Substitutions in an antibody Fv against hemerythrin

The target was hemerythrin from an Acidimicrobiaceae bacterium.

Target sequence: MDAIELLTGDHDEVRRLFDQFRSASDADNEDQERELQRQIFVELETHTRIEEDVFYPAVKELGVDGLTETVAEGIQEHHVVKVLMREIEDLSDHSVFKAKMTVLIENVEHHAEEEESDIFPQLREHMGQERLDELGDQLAAAK

Starting Fv: VH: EVQLQQSGAELVKPGASVKLSCTASGFTFTDYYMHWVKQRPEQGLEWIGRIKPKNGKTRYDPKFQGKATITADTSSNSAYLQVSSLTSEDTAVYYCARELPGQRRFGYWGQGTSVTVSS VL: DIQMTQTTSSLSASLGDRVTISCRASQDVIGMLNWYQQKPDGTVKLLIYYASFLKSGVPSRFSGSGSGTDYSLTISNLEQEDVATYFCQQGLAYPLTFGGGTKLEIK

Folding the sequences together gives this model.
Amino acid sequence: MDAIELLTGDHDEVRRLFDQFRSASDADNEDQERELQRQIFVELETHTRIEEDVFYPAVKELGVDGLTETVAEGIQEHHVVKVLMREIEDLSDHSVFKAKMTVLIENVEHHAEEEESDIFPQLREHMGQERLDELGDQLAAAK
Amino acid sequence: EVQLQQSGAELVKPGASVKLSCTASGFTFTDYYMHWVKQRPEQGLEWIGRIKPKNGKTRYDPKFQGKATITADTSSNSAYLQVSSLTSEDTAVYYCARELPGQRRFGYWGQGTSVTVSS
Amino acid sequence: DIQMTQTTSSLSASLGDRVTISCRASQDVIGMLNWYQQKPDGTVKLLIYYASFLKSGVPSRFSGSGSGTDYSLTISNLEQEDVATYFCQQGLAYPLTFGGGTKLEIK
């Protein structure tokens, strides 16, 4: 599994959890909302960590114009997600919990879309399949 | 070079509708959110809404729901804003803008289209 | 909705001055704060995004700072071409909202 396939799989898993969260929220199933929130946070914590520790350094090494800036932007977006996660963990007000989860979900979806539309094509163009496979192994090992 | 070219100024009567265009060049039109922003004379900027041209999905500020309609035509690389039931409060300059990739920041702006609603 | 406030509606300064324009959000926007320049002819450009990232092609005399609810745009070594209205905008949550603008003039 190359790096792009691995990270796309992480994005798809998170999207599936978001859909389940929306369904639980629409049904006002608070216990399920909190269970899904915990699962989402485990996925997001792992995903942001392997991107920062392994993926983003490799992207910057390509030396492609604009990618260093795009990585810096991604790190700021991870910061937003981490702050929201901390705030949500401490919430007892259900209406505020729903509102902040909505903001979190929207920010993660925009971030994943940016990586898939902007970073991943650049990797396919510039990194070569052998390096993508190696990077995929490194990402999997870092999980 | 990224360019957003907007349609020309409009003078319209109350109660009518107007449809403004924004034609994109220099990028893959289907890949980016396109936004519309309103600026009344001597006033600030108001976000109207956005569209993803690839799938046609929109989001609006609730204040503009039912008043504004955003569409896109991928064959002409154009986004459109329709404003219905015009009143004097709709007299404004309307800007289209493109997001920077996947983000809620407007990296490129059209030149603006002036709409004057006059009896 | 997150309300964005620029309490200074107009500002007058001399060439070469250092100018600071303030923006306050009604709630924490977690650095999702952008700055725009609108020239007198209506042309709008993005200057700063994520509170402090400088857009490519913008002169380095522009800088942004702040966190939480309080943000600022600084223009050092003011030039005639900086005559404009400056708007902040939060990108954290829909609906996206702008400050009322600060008009900068050279005296």

Every structure and binding outcome here is a computed prediction, with no experimental measurement behind it.

Step 1. With heavy R104P introduced in CDR-H3 (numbering is sequential along each chain), the predicted verdict for binding was a large improvement. Proline kept the arginine's contact with target His110 but gave up a hydrogen bond to the Glu106 backbone. Nearby, heavy Pro101 met target Glu114, and heavy Gln103 gained hydrogen bonds to target Asn107. Proline restricts the backbone and may have held the loop in a more suitable shape. This variant became the current lead.

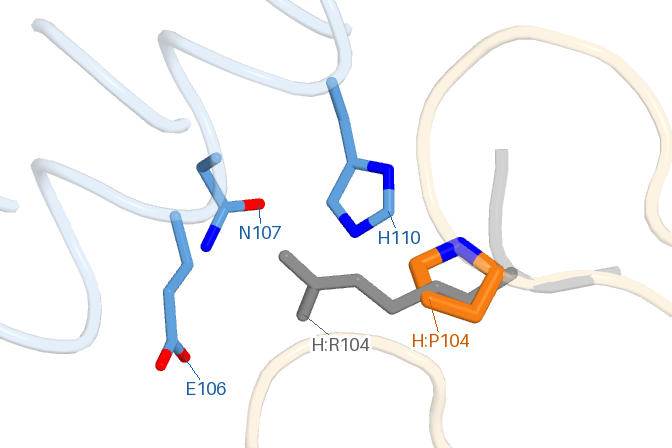
Heavy R104P is shown with the old side chain in gray, the new one in orange, and target Glu106, Asn107 and His110 in blue. Here and below, any dashes link polar atoms that lie close in one sampled model; some don't hold up in repeat predictions, and the text doesn't count them.

Step 2. Against the current lead, heavy Q103R was predicted to leave the Fv a poorer binder. Arginine still hydrogen-bonded to target Asn107 but lost the glutamine's contacts with that residue's backbone and with Glu77. Light Leu92 and Tyr94 also lost hydrogen bonds to the target, suggesting that the longer side chain disturbed its surroundings. Glutamine stayed.

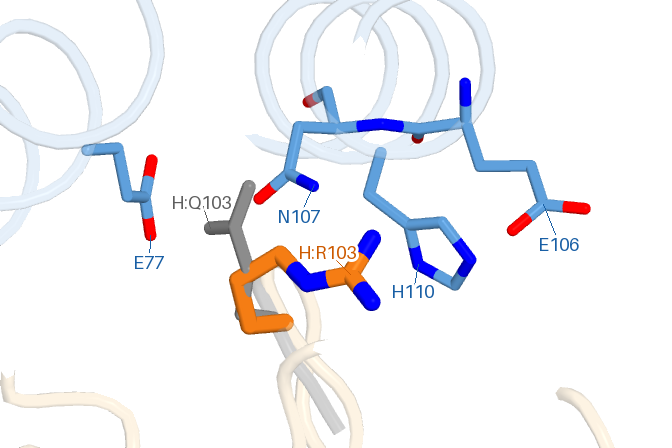
Heavy Q103R is shown with target Glu77, Glu106, Asn107 and His110.

Step 3. In silico, the heavy P101F variant's affinity declined sharply relative to the current lead. This CDR-H3 proline had rested against target Glu114. The phenylalanine could not be placed reliably, so its contacts offered no explanation. The substitution was dropped.

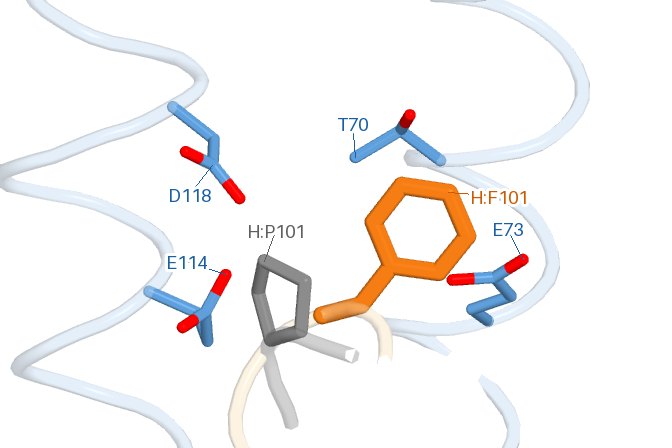
Heavy P101F is shown with target Thr70, Glu73, Glu114 and Asp118.

Step 4. For modelled binding, light F53H in CDR-L2 was highly detrimental. Phenylalanine had lain against target Ala72 and Glu73, whereas histidine touched Gln76 instead. The smaller, more polar ring probably covered this stretch of helix less well. A salt bridge gained between heavy Lys52 and target Glu113 did not compensate, and phenylalanine was retained.

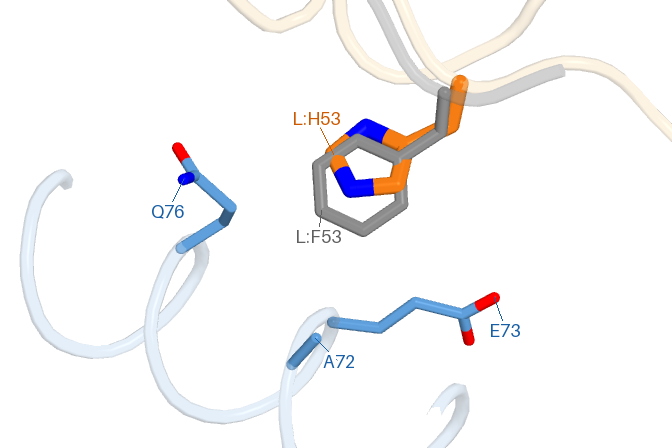
Light F53H is shown with target Ala72, Glu73 and Gln76.

Step 5. When heavy F106R was introduced in CDR-H3, the computed verdict was improved binding. Phenylalanine had made no lasting contact with the target, but arginine reached Glu114 and hydrogen-bonded to Ser117. Heavy Arg105 gained bonds to target Thr70 and Asp118, and heavy Lys52 paired with target Glu113, while heavy Pro101, Gly102 and Gln103 gave up some contacts. Added positive charge plausibly suited this acidic surface. The variant became the current lead.

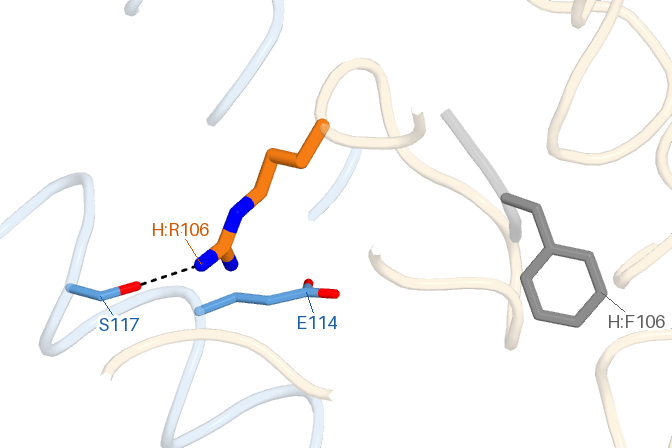
Heavy F106R is shown with target Glu114 and Ser117, the old binder laid onto the new pose.

Step 6. Against the current lead, heavy P101F and Q103R together were predicted to make a better binder. Heavy Pro101 had touched only target His110, whereas phenylalanine spanned Glu106, Asn107 and His110. Heavy Gln103 had by then no steady partner, but arginine lay along target Glu114 and Asp118, forming hydrogen bonds with Glu114 and Ser117 and a salt bridge with Asp118. Heavy Arg105 lost its own bridge to that aspartate. Each substitution had hurt alone, but before heavy Arg106 was present, so the gain could have depended on their pairing, on that arginine, or on both. The pair was carried forward into the current lead.

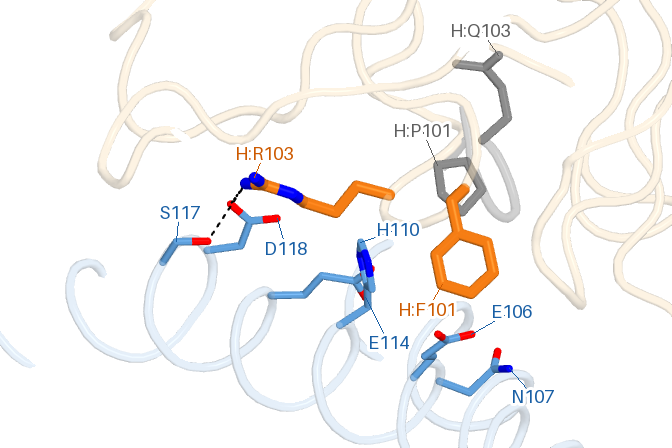
Heavy P101F and Q103R are shown with target Glu106, Asn107, His110, Glu114, Ser117 and Asp118, the old binder laid onto the new pose.

Step 7. In silico, affinity declined with light L92Y in CDR-L3. Tyrosine preserved the leucine's contact with target Val103 and its backbone hydrogen bond to Asn107, and also reached Val80 and Leu84. However, light Ile30 lost touch with target Leu84, so the ring may have crowded a neighbor that already covered this hydrophobic patch. Leucine stayed.

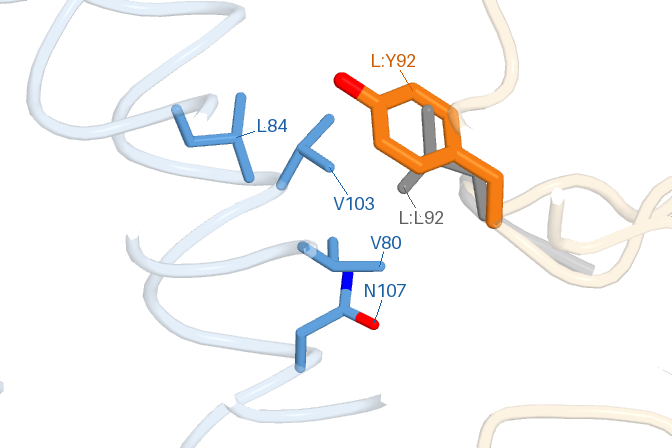
Light L92Y is shown with target Val80, Leu84, Val103 and Asn107.

Step 8. For predicted binding, heavy R105L in CDR-H3 was strongly detrimental. Leucine sat against target Glu69 and Glu73 as arginine had, but could form neither the hydrogen bond to Thr70 nor the salt bridge with Glu73. Light Tyr49 also lost its hydrogen bond to target Glu73. Nonpolar contact alone seemed insufficient here, and the substitution was discarded.

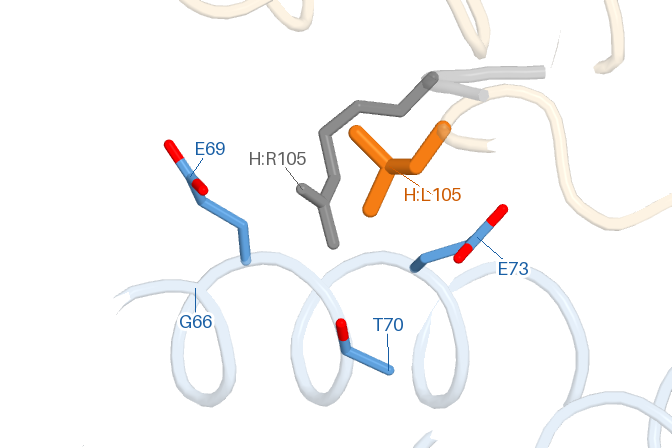
Heavy R105L is shown with target Gly66, Glu69, Thr70 and Glu73.

Step 9. With heavy R59K introduced in CDR-H2, the modelled verdict was essentially no change in binding. Lysine reproduced the salt bridge with target Glu106, suggesting that either positive side chain could serve. The current lead kept its arginine.

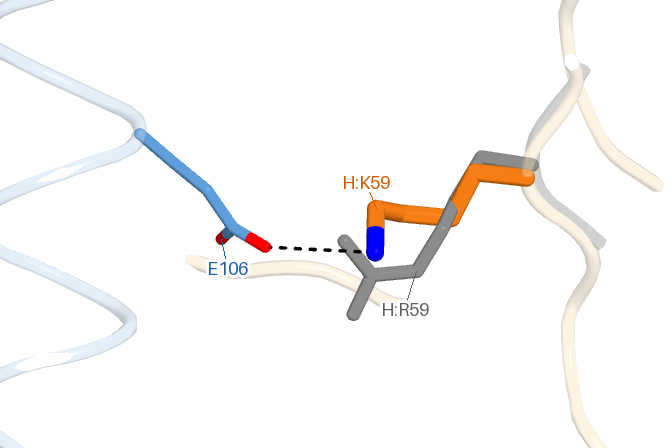
Heavy R59K is shown with target Glu106.

Step 10. Against the current lead, heavy R105N with R106A was predicted to leave a far poorer binder. Neither new residue held on to the target, so the arginines' respective salt bridges with Glu73 and Asp118 disappeared. The pose shifted, and heavy Phe101 and Arg103 lost some of their packing. Removing positive charge was a likely cause, though the two effects could not be separated. Neither substitution was kept.

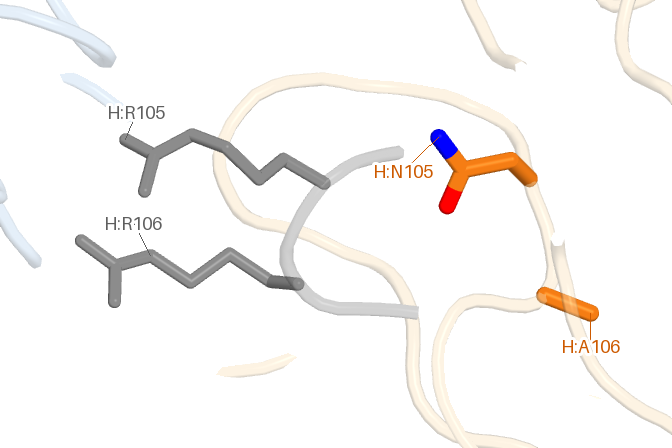
Heavy R105N and R106A are shown with the old binder laid onto the new pose and no target residue near enough to draw.

Step 11. In silico, the heavy R105H variant's affinity fell far below that of the current lead. Histidine touched and hydrogen-bonded to target Glu73, but the salt bridge and the contacts with Glu69 and Thr70 were gone, as might be expected of a shorter, mostly neutral residue. Heavy Arg103 also traded its bonds to target Ser117 and Asp118 for a bridge with Glu77, and heavy Glu99 approached the like-charged target Glu114. The current lead stood.

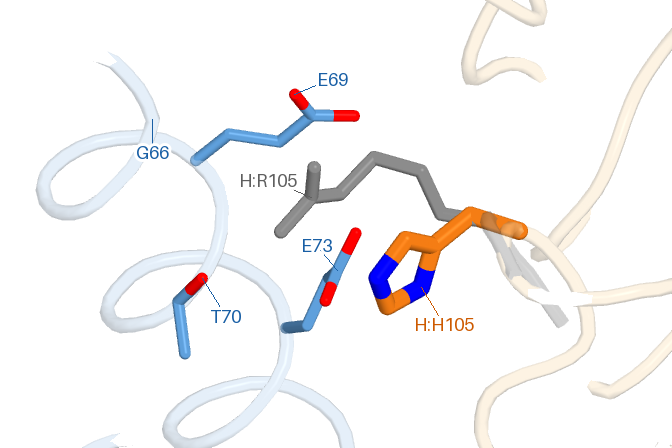
Heavy R105H is shown with target Gly66, Glu69, Thr70 and Glu73.

Step 12. For computed binding, heavy R105S was detrimental. Serine offered only a hydrogen bond to target Glu73 in place of the arginine's reach and charge. Light Tyr49 gained a hydrogen bond to target Glu69, which might partly explain why the loss was milder than with leucine or histidine. Serine was not adopted.

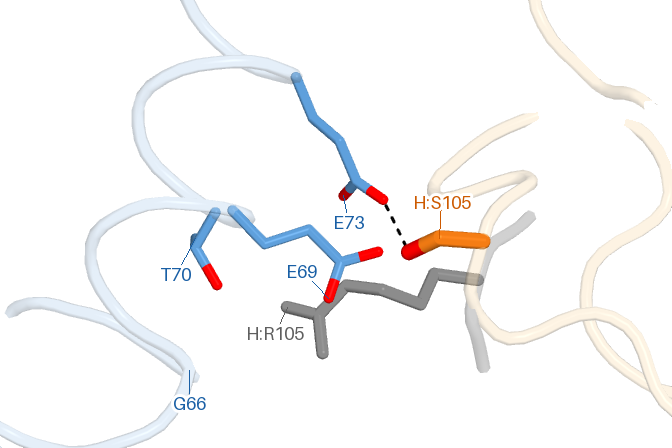
Heavy R105S is shown with target Gly66, Glu69, Thr70 and Glu73.

Step 13. When heavy Y33K in CDR-H1 was introduced together with heavy R105S, the predicted verdict was impaired binding. Tyrosine had leaned on target His110 and Glu113 and hydrogen-bonded to the latter. Lysine touched and hydrogen-bonded to His110 and formed a salt bridge with Glu113, while serine again bonded only to target Glu73. The outcome resembled that of serine alone, so a charge added elsewhere apparently could not replace heavy Arg105. Both substitutions were dropped.

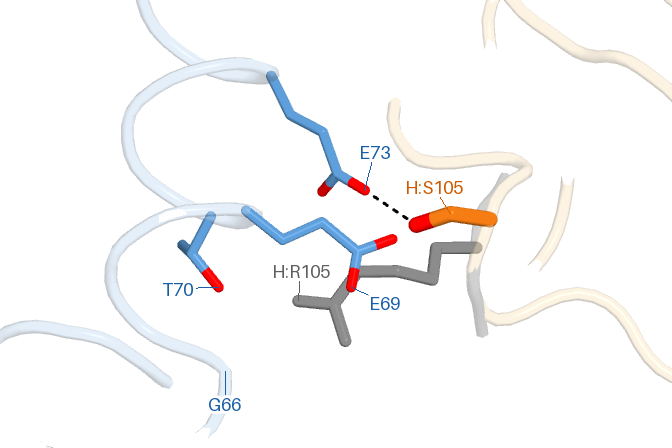
Heavy R105S, one of this step's substitutions, is shown with target Gly66, Glu69, Thr70 and Glu73.

Step 14. Against the current lead, light L92F was predicted to give a much poorer binder. Like tyrosine, phenylalanine kept the leucine's contacts and added target Val80 and Leu84. This time light Phe53 lost its contact with target Glu73. Both results suggested that an aromatic ring was too bulky here, although the contacts did not account for the size of this loss. Leucine was retained.

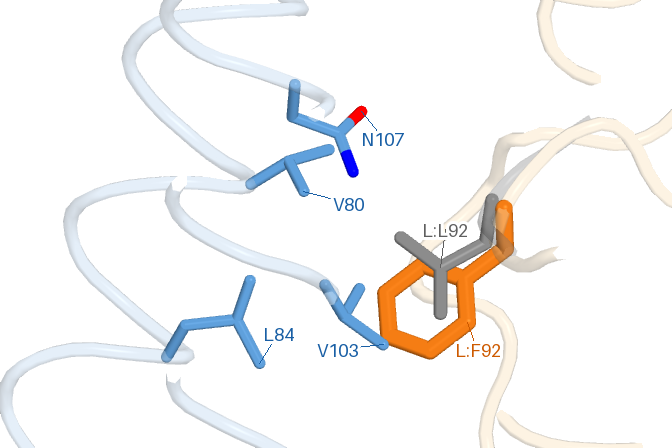
Light L92F is shown with target Val80, Leu84, Val103 and Asn107.

The best design was the lead from step 6, carrying heavy P101F, Q103R, R104P and F106R. Its interface was modelled with confidence, and it was predicted to bind far better than the starting Fv.

Final Fv: VH: EVQLQQSGAELVKPGASVKLSCTASGFTFTDYYMHWVKQRPEQGLEWIGRIKPKNGKTRYDPKFQGKATITADTSSNSAYLQVSSLTSEDTAVYYCARELFGRPRRGYWGQGTSVTVSS VL: DIQMTQTTSSLSASLGDRVTISCRASQDVIGMLNWYQQKPDGTVKLLIYYASFLKSGVPSRFSGSGSGTDYSLTISNLEQEDVATYFCQQGLAYPLTFGGGTKLEIK

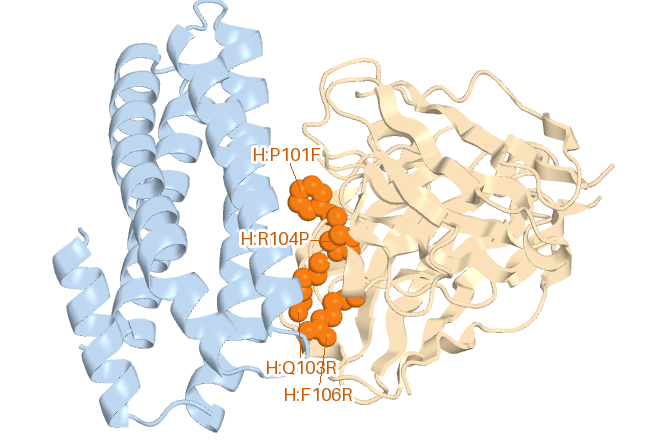
The whole final complex is shown with the target in pale blue, the binder in pale orange, and side chains that differ from the start as orange spheres.

Against this target, the predictions favored an arginine-rich CDR-H3 facing the acidic helices. Heavy Arg105, at target Thr70 and Glu73, outperformed every replacement tried, while heavy Arg103 and Arg106 converged on target Asp118. Proline suited heavy position 104. Heavy Phe101, spanning target Glu106, Asn107 and His110, was favored only alongside heavy Arg103 and Arg106. Heavy position 59 accepted arginine or lysine opposite target Glu106.

On the light chain, the predictions favored phenylalanine at position 53 against target Ala72 and Glu73, and leucine at position 92 against target Val103. Light Ile30, Met32, Tyr49 and Tyr50 also lined the interface but were never varied. The changes to avoid, by these predictions, were removing the charge at heavy position 105, placing histidine at light position 53, and adding an aromatic ring at light position 92, even though it touched more of the target.